# Nanobody design against the sulfur relay protein TusB/DsrH

Target, TusB/DsrH from Methylococcales: MLHLVFQSPIETAILERSDSGDVIVFLENSVLRILQKGALSDSLSRQLTTNRLCVLSDDISVRGIMAEELVKGIEVIDYAELVDLTIKNTVIQSWC

Starting nanobody: DVQLVESGGGLVQPGGSLRLSCAASGDIRYILYMGWYRQAPGKQRELVATIFSGGYILYADSVKGRFTISRDNAKNTVYLQMNSLRPEDTAVYYCNANIRGSDGIFHVYWGQGTLVTVSS

In silico complex, binder last:
Amino acid sequence: MLHLVFQSPIETAILERSDSGDVIVFLENSVLRILQKGALSDSLSRQLTTNRLCVLSDDISVRGIMAEELVKGIEVIDYAELVDLTIKNTVIQSWC
Amino acid sequence: DVQLVESGGGLVQPGGSLRLSCAASGDIRYILYMGWYRQAPGKQRELVATIFSGGYILYADSVKGRFTISRDNAKNTVYLQMNSLRPEDTAVYYCNANIRGSDGIFHVYWGQGTLVTVSS
Repeated sequence: MLHLVFQSPIETAILERSDSGDVIVFLENSVLRILQKGALSDSLSRQLTTNRLCVLSDDISVRGIMAEELVKGIEVIDYAELVDLTIKNTVIQSWC
Repeated sequence: DVQLVESGGGLVQPGGSLRLSCAASGDIRYILYMGWYRQAPGKQRELVATIFSGGYILYADSVKGRFTISRDNAKNTVYLQMNSLRPEDTAVYYCNANIRGSDGIFHVYWGQGTLVTVSS
């Protein structure tokens, strides 16, 4: 299953509802929640043991976030990779 | 549910132009992207161009500078202007979209395809 996460107020609910092997992509303002120094860093590090976590490059770039500021293990992807993920996953949950 | 309807395919000479259209209708609450893939005989389907909700545009390297994708948000319609057509552009062109409906779930939709033939 693919999860597309758009809104920054979404807390741990997404992480709690994800199954092992699910892919999670952080988009738009939600990218502010995946910083190394953020409140979710320990939860995200634990999630990375069972899930692939990704962030859209353009969304961190326009917010002045460098890849090195993210929780270690989060992949930076481009728009072409995002399209590919959406095509390869039959179930795509959105979180607004 | 959602339907994608392509139009504008046909036969054209090398160096010619065609304009494809794709209209989305049905249960549409948000369109993440719309675009075009193509599949030539004996080849795998490949991305041609995609336009995202925020306006970002992808092109395949093979079509950059010759093809232009655009959209009309009021009509949920995407267009592909194909200029300087070559025999290698001969393929069935498929509209594709990633759309969230009233169920809050994104689905990937495909049109039935429109044939473009570029004959020398």

The site combined a helical face (target Y79, A80, V83, T86 and I87) with a strand surface (target L4, I92, Q93 and S94) and nearby F6 and V91. The nanobody met the helix with CDR1, CDR2, part of CDR3 and some framework, while CDR3 also ran alongside the strand. Numbering is sequential along each chain and follows no antibody scheme.

All structures and binding outcomes here are computer predictions, not measurements. Each variant was built on the best design so far, called the parent sequence, and compared with it. Mutations always refer to the nanobody.

## CDR3 and its neighbors

In N98L/I105F, the original N98 lay against target T86, and I105 only grazed target I92 and Q93. The result was a far better predicted binder, which became the parent sequence. L98 still rested on T86, while F105 packed on target V91 and Q93. Nanobody R100 gained a hydrogen bond to target S94, and nanobody V108 left T86. The broad ring and the nonpolar leucine plausibly buried more surface, though their contributions could not be separated.

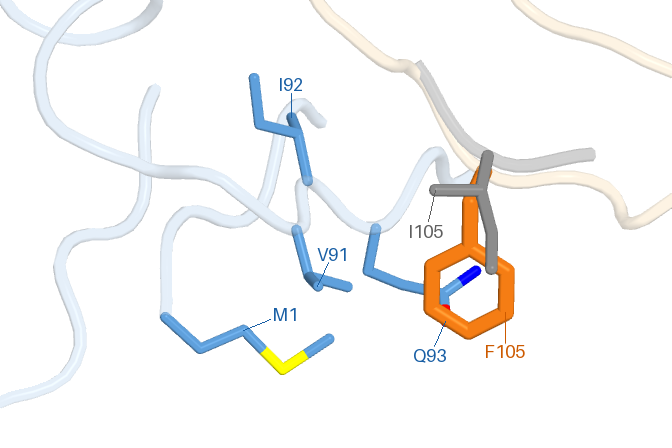
I105F near target M1, V91, I92 and Q93, with the old side chain gray, the new one orange and target residues blue. In every panel, a dashed line is a polar contact in that particular model; the text counts only contacts that most of the models share.

L98Y/R100K/F106M changed the leucine on target T86, the arginine bonded to S94, and a phenylalanine that packed on target L4, F6, I92 and S94 and paired its backbone with I92. The modelled hold on the target loosened greatly. No reliable pose emerged, so the cause was uncertain, but flexible methionine may have filled the hydrophobic patch less well than a flat ring.

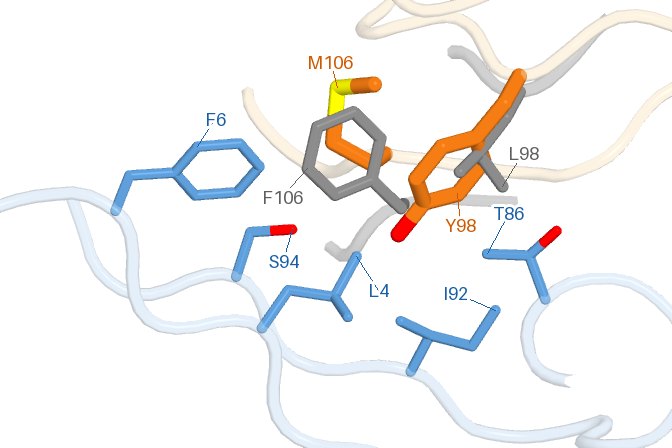
F106M and L98Y with target L4, F6, T86, I92 and S94.

Y56R/F106V replaced the same phenylalanine along with a CDR2 tyrosine lying on target Y79. Predicted binding came out much weaker than for the parent. R56 stayed on Y79 and formed a salt bridge with target D58, but V106 touched only I92 and lost the backbone hydrogen bond. An exposed ion pair probably could not repay the loss of buried packing.

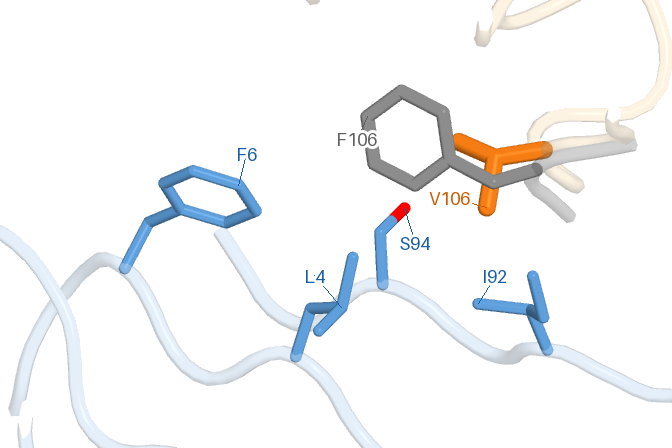
F106V with target L4, F6, I92 and S94.

## CDR1 and CDR2 along the helical face

Y56M/L58P altered two residues covering target Y79, with L58 also reaching A80. Together they appeared to disfavor predicted binding. Both replacements kept Y79, but P58 lost A80. Elsewhere, nanobody Y37, L47 and F52 picked up target V83, A80 and L82, respectively. Proline constrains the backbone and may have shifted how the nanobody sat, making these extra contacts no real gain.

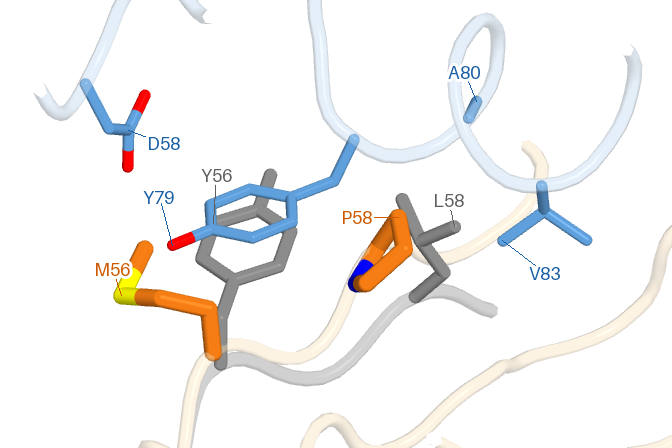
L58P and Y56M with target D58, Y79, A80 and V83.

Y33F/Y56T/G104L involved Y33, which packed on target V83 and T86 and hydrogen-bonded to T86, Y56 on target Y79, and G104, which brushed target Q93 and S94. This was predicted to be a far worse binder. F33 kept the packing without the hydrogen bond, T56 stayed on Y79, and L104 made a backbone hydrogen bond to S94. Losing the hydroxyl at 33 or the ring at 56 may have outweighed that addition.

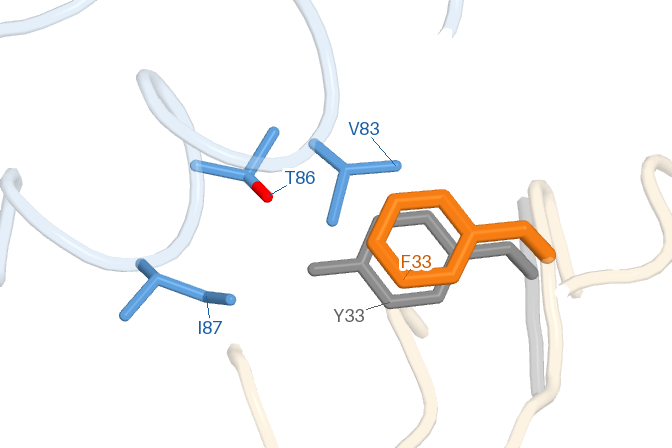
Y33F with target V83, T86 and I87.

With L32H/Y56F, which replaced a leucine on target F6 and the tyrosine on target Y79, the computed hold loosened sharply. F56 retained its contact, but H32 merely skimmed target F6 and L82. Nanobody V108 regained target T86, while the hydrogen bonds from R100 to target S94 and from the F106 backbone to target I92 disappeared. Polar histidine beside the hydrophobic patch may have unsettled CDR3.

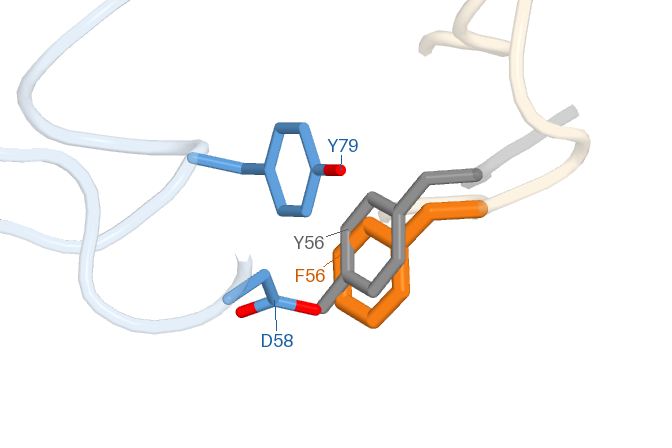
Y56F with target D58 and Y79.

## Aromatic residues across the helix and strand

Y33F/F106P removed the hydroxyl from the tyrosine bonded to target T86 and replaced the ring on target L4, F6, I92 and S94. Binding was predicted to be much weaker, and the complex could not be placed with confidence. Proline lacks both a broad ring and a backbone NH, so it was probably ill suited to pairing with a strand.

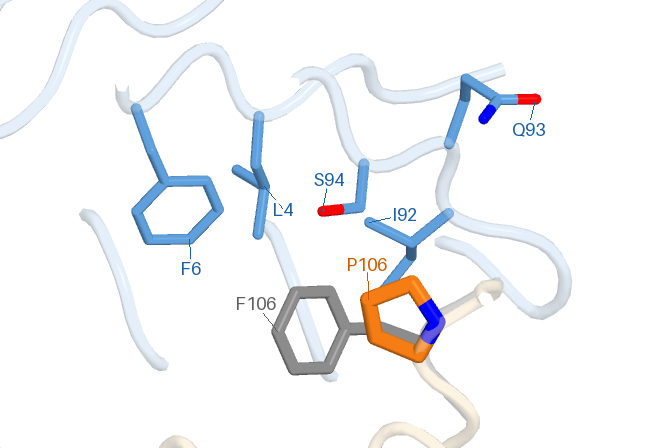
F106P, laid onto the parent's pose, with target L4, F6, I92, Q93 and S94.

F52P/F105L exchanged one ring lying on target Y79 and V83 and another on target V91 and Q93. The pair appeared to strongly disfavor modelled binding. No dependable pose was available to explain it, although both replacements offered less surface, and proline could also have distorted CDR2.

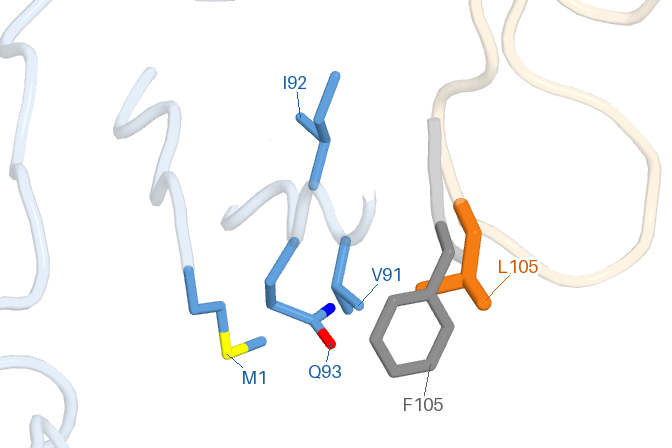
F105L with target M1, V91, I92 and Q93.

Y33V/F106I put branched aliphatic residues in place of the tyrosine on target V83 and T86 and the phenylalanine on the L4/F6 patch. It gave a far worse predicted binder, with no trustworthy pose. Hydrophobicity alone seemed insufficient: neither replacement had the reach of a ring, and valine had no hydroxyl to offer T86.

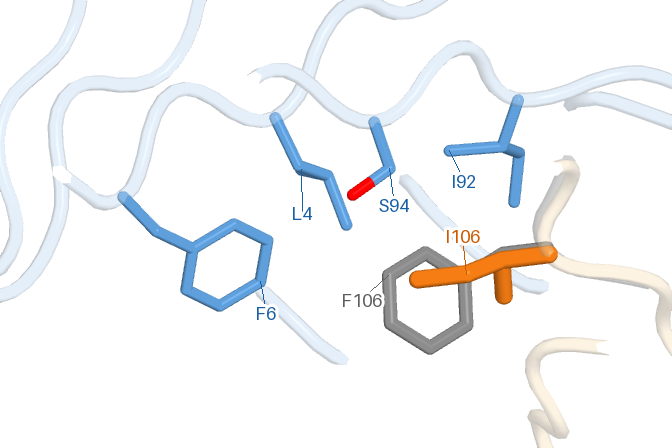
F106I, laid onto the parent's pose, with target L4, F6, I92 and S94.

L32I/Y56M/F106I changed the residues on target F6, on target Y79 and across the strand patch. The predicted hold became much looser. M56 stayed on Y79, but I32 made no stable contact, and I106 kept only target S94. Both isoleucines had thus let go of F6, suggesting that branching close to the backbone suited this surface poorly.

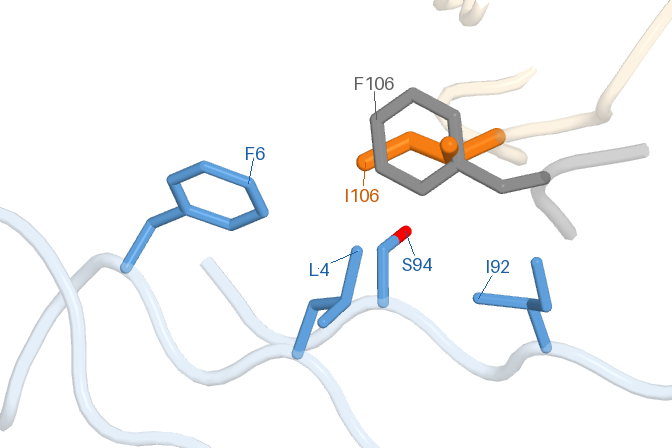
F106I with target L4, F6, I92 and S94.

## Around target Y79 and T86

F52Y/L58V added a hydroxyl to the ring on target Y79 and V83 and shortened the leucine on Y79 and A80. Computed binding came out far below the parent's, and the pose was uncertain. The hydroxyl may have been hard to accommodate, or valine too short, but no contacts were available to decide.

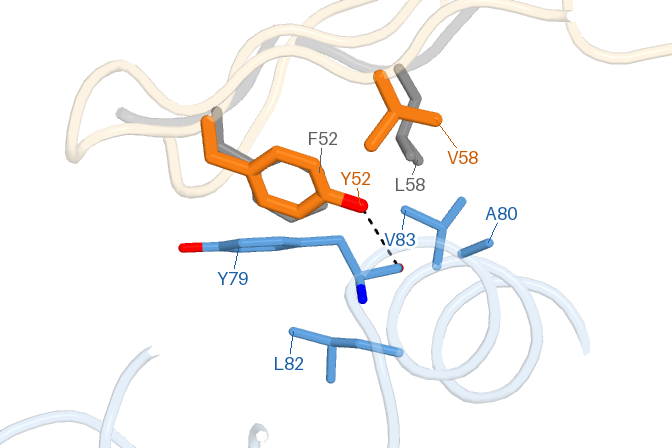
F52Y and L58V with target Y79, A80, L82 and V83.

Y33W/Y56L replaced the tyrosine on target V83 and T86 and the one on target Y79. The combination appeared highly unfavorable for predicted binding and gave no convincing pose. Tryptophan is bulkier and holds its hydrogen-bond donor elsewhere, so aromatic character may not have been enough at 33.

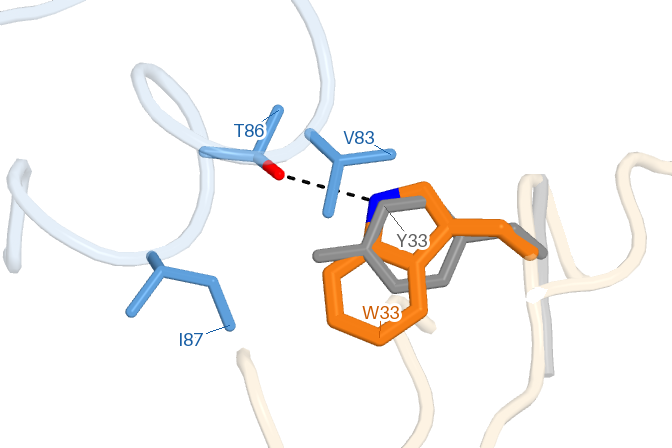
Y33W with target V83, T86 and I87.

In G54N/R100L, the glycine had no lasting target contact, and the arginine hydrogen-bonded to target S94. This was a better predicted binder and became the parent sequence. N54 formed a hydrogen bond to target Y79, while L100 barely reached S94. The amide may have helped secure Y79, or removing the arginine's charge may have helped. In this combination, the arginine's hydrogen bond was dispensable.

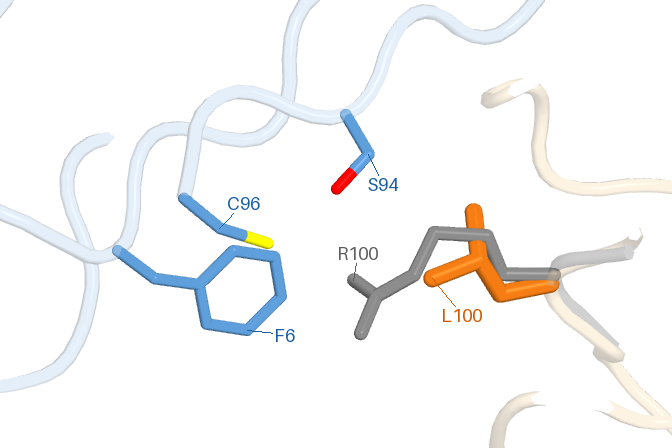
R100L with target F6, S94 and C96.

With L98Q/F105H, which made the residues on target T86 and on target V91 and Q93 more polar, the modelled hold loosened greatly. Q98 kept its packing and added a hydrogen bond to the T86 backbone, but H105 lost V91 and only brushed target I92 and Q93. Polar groups must shed water to bind, and the new bond probably did not cover that cost and the lost packing.

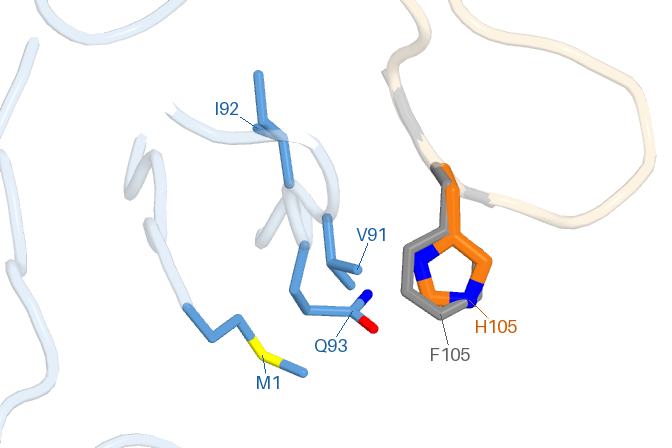
F105H with target M1, V91, I92 and Q93.

F52S/L58F took the ring off target Y79 and V83 and enlarged the leucine on Y79 and A80. Predicted binding came out weaker. S52 touched Y79 and made a backbone hydrogen bond to it but lost V83, while F58 kept the leucine's partners. Nanobody T50 packed on and hydrogen-bonded to Y79, N54 lost its bond there, and nanobody Y56 reached target L56. This rearrangement may have only partly compensated for the missing ring.

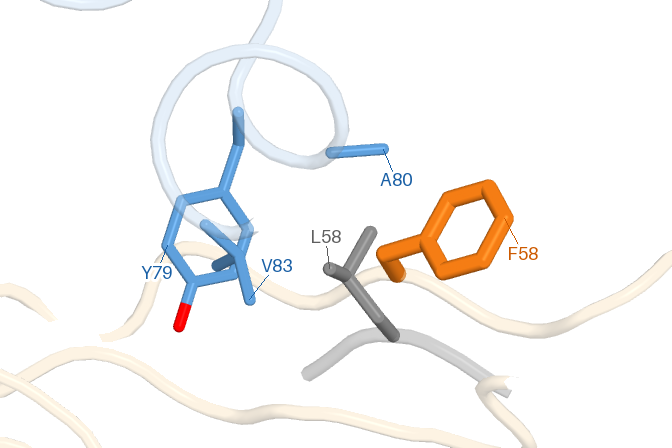
L58F with target Y79, A80 and V83.

## CDR1 and the interface rim

L32I/Y33S changed the leucine on target F6 and the tyrosine on target V83 and T86. Together they appeared to weigh heavily against predicted binding, and no pose was well supported. Serine retained a hydroxyl, but probably could neither extend it to T86 nor cover V83.

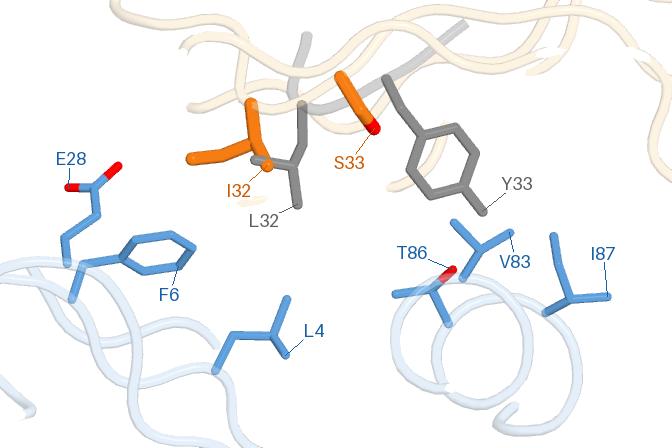
Y33S and L32I with target L4, F6, E28, V83, T86 and I87.

Y30S/I57R/G101L changed one residue in each CDR, none in steady contact with the target. The result was a better predicted binder, and it was kept. The new side chains made no steady contact either, but nanobody G104 gained a backbone-to-backbone hydrogen bond with target S94. An indirect effect on loop shape was possible, though the contacts did not reveal which mutation mattered.

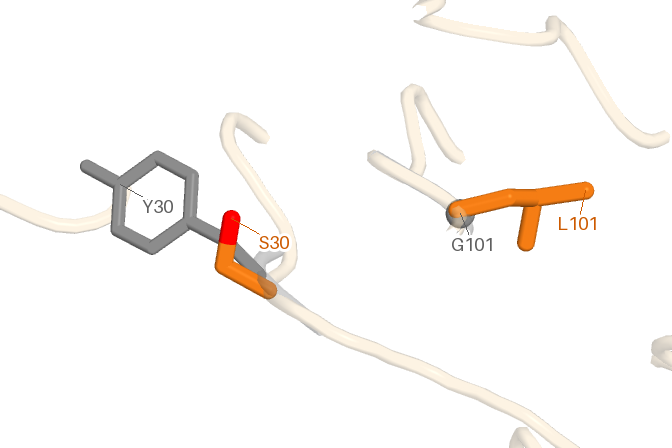
Y30S and G101L, with no target residue close enough to be drawn.

## The complete interface

The best design carried Y30S/G54N/I57R/N98L/R100L/G101L/I105F. It had a confidently modelled interface and was predicted to bind far better than the starting nanobody.

Final sequence: DVQLVESGGGLVQPGGSLRLSCAASGDIRSILYMGWYRQAPGKQRELVATIFSNGYRLYADSVKGRFTISRDNAKNTVYLQMNSLRPEDTAVYYCNALILLSDGFFHVYWGQGTLVTVSS

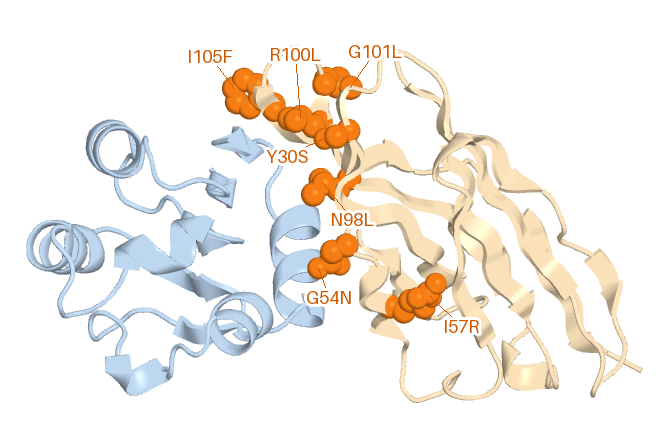
The final complex, with the target pale blue, the nanobody pale orange and side chains that differ from the start as orange spheres.

Because no mutation was tested alone, the preferences at individual positions remain inferences. On the strand side, the predictions favor phenylalanine at nanobody 106, covering target L4, F6, I92 and S94, and phenylalanine at 105 against V91 and Q93. They also favor leucine at 32 against target F6, and a CDR3 backbone able to pair with I92 and S94.

On the helix, they favor nanobody Y33, whose ring covers target V83 and whose hydroxyl is well placed for T86, with nonpolar L98 beside T86 and framework W110 on I87. Target Y79 is best met by nanobody F52 and Y56, with the N54 amide as a hydrogen-bond partner and L58 on neighboring A80.

The predictions argue against replacing these rings, even with close relatives, and against proline at 52, 58 or 106, isoleucine at 32, and polar residues at 32, 98 or 105. Above all, they favor keeping well-fitted hydrophobic packing over trading it for a new hydrogen bond or salt bridge.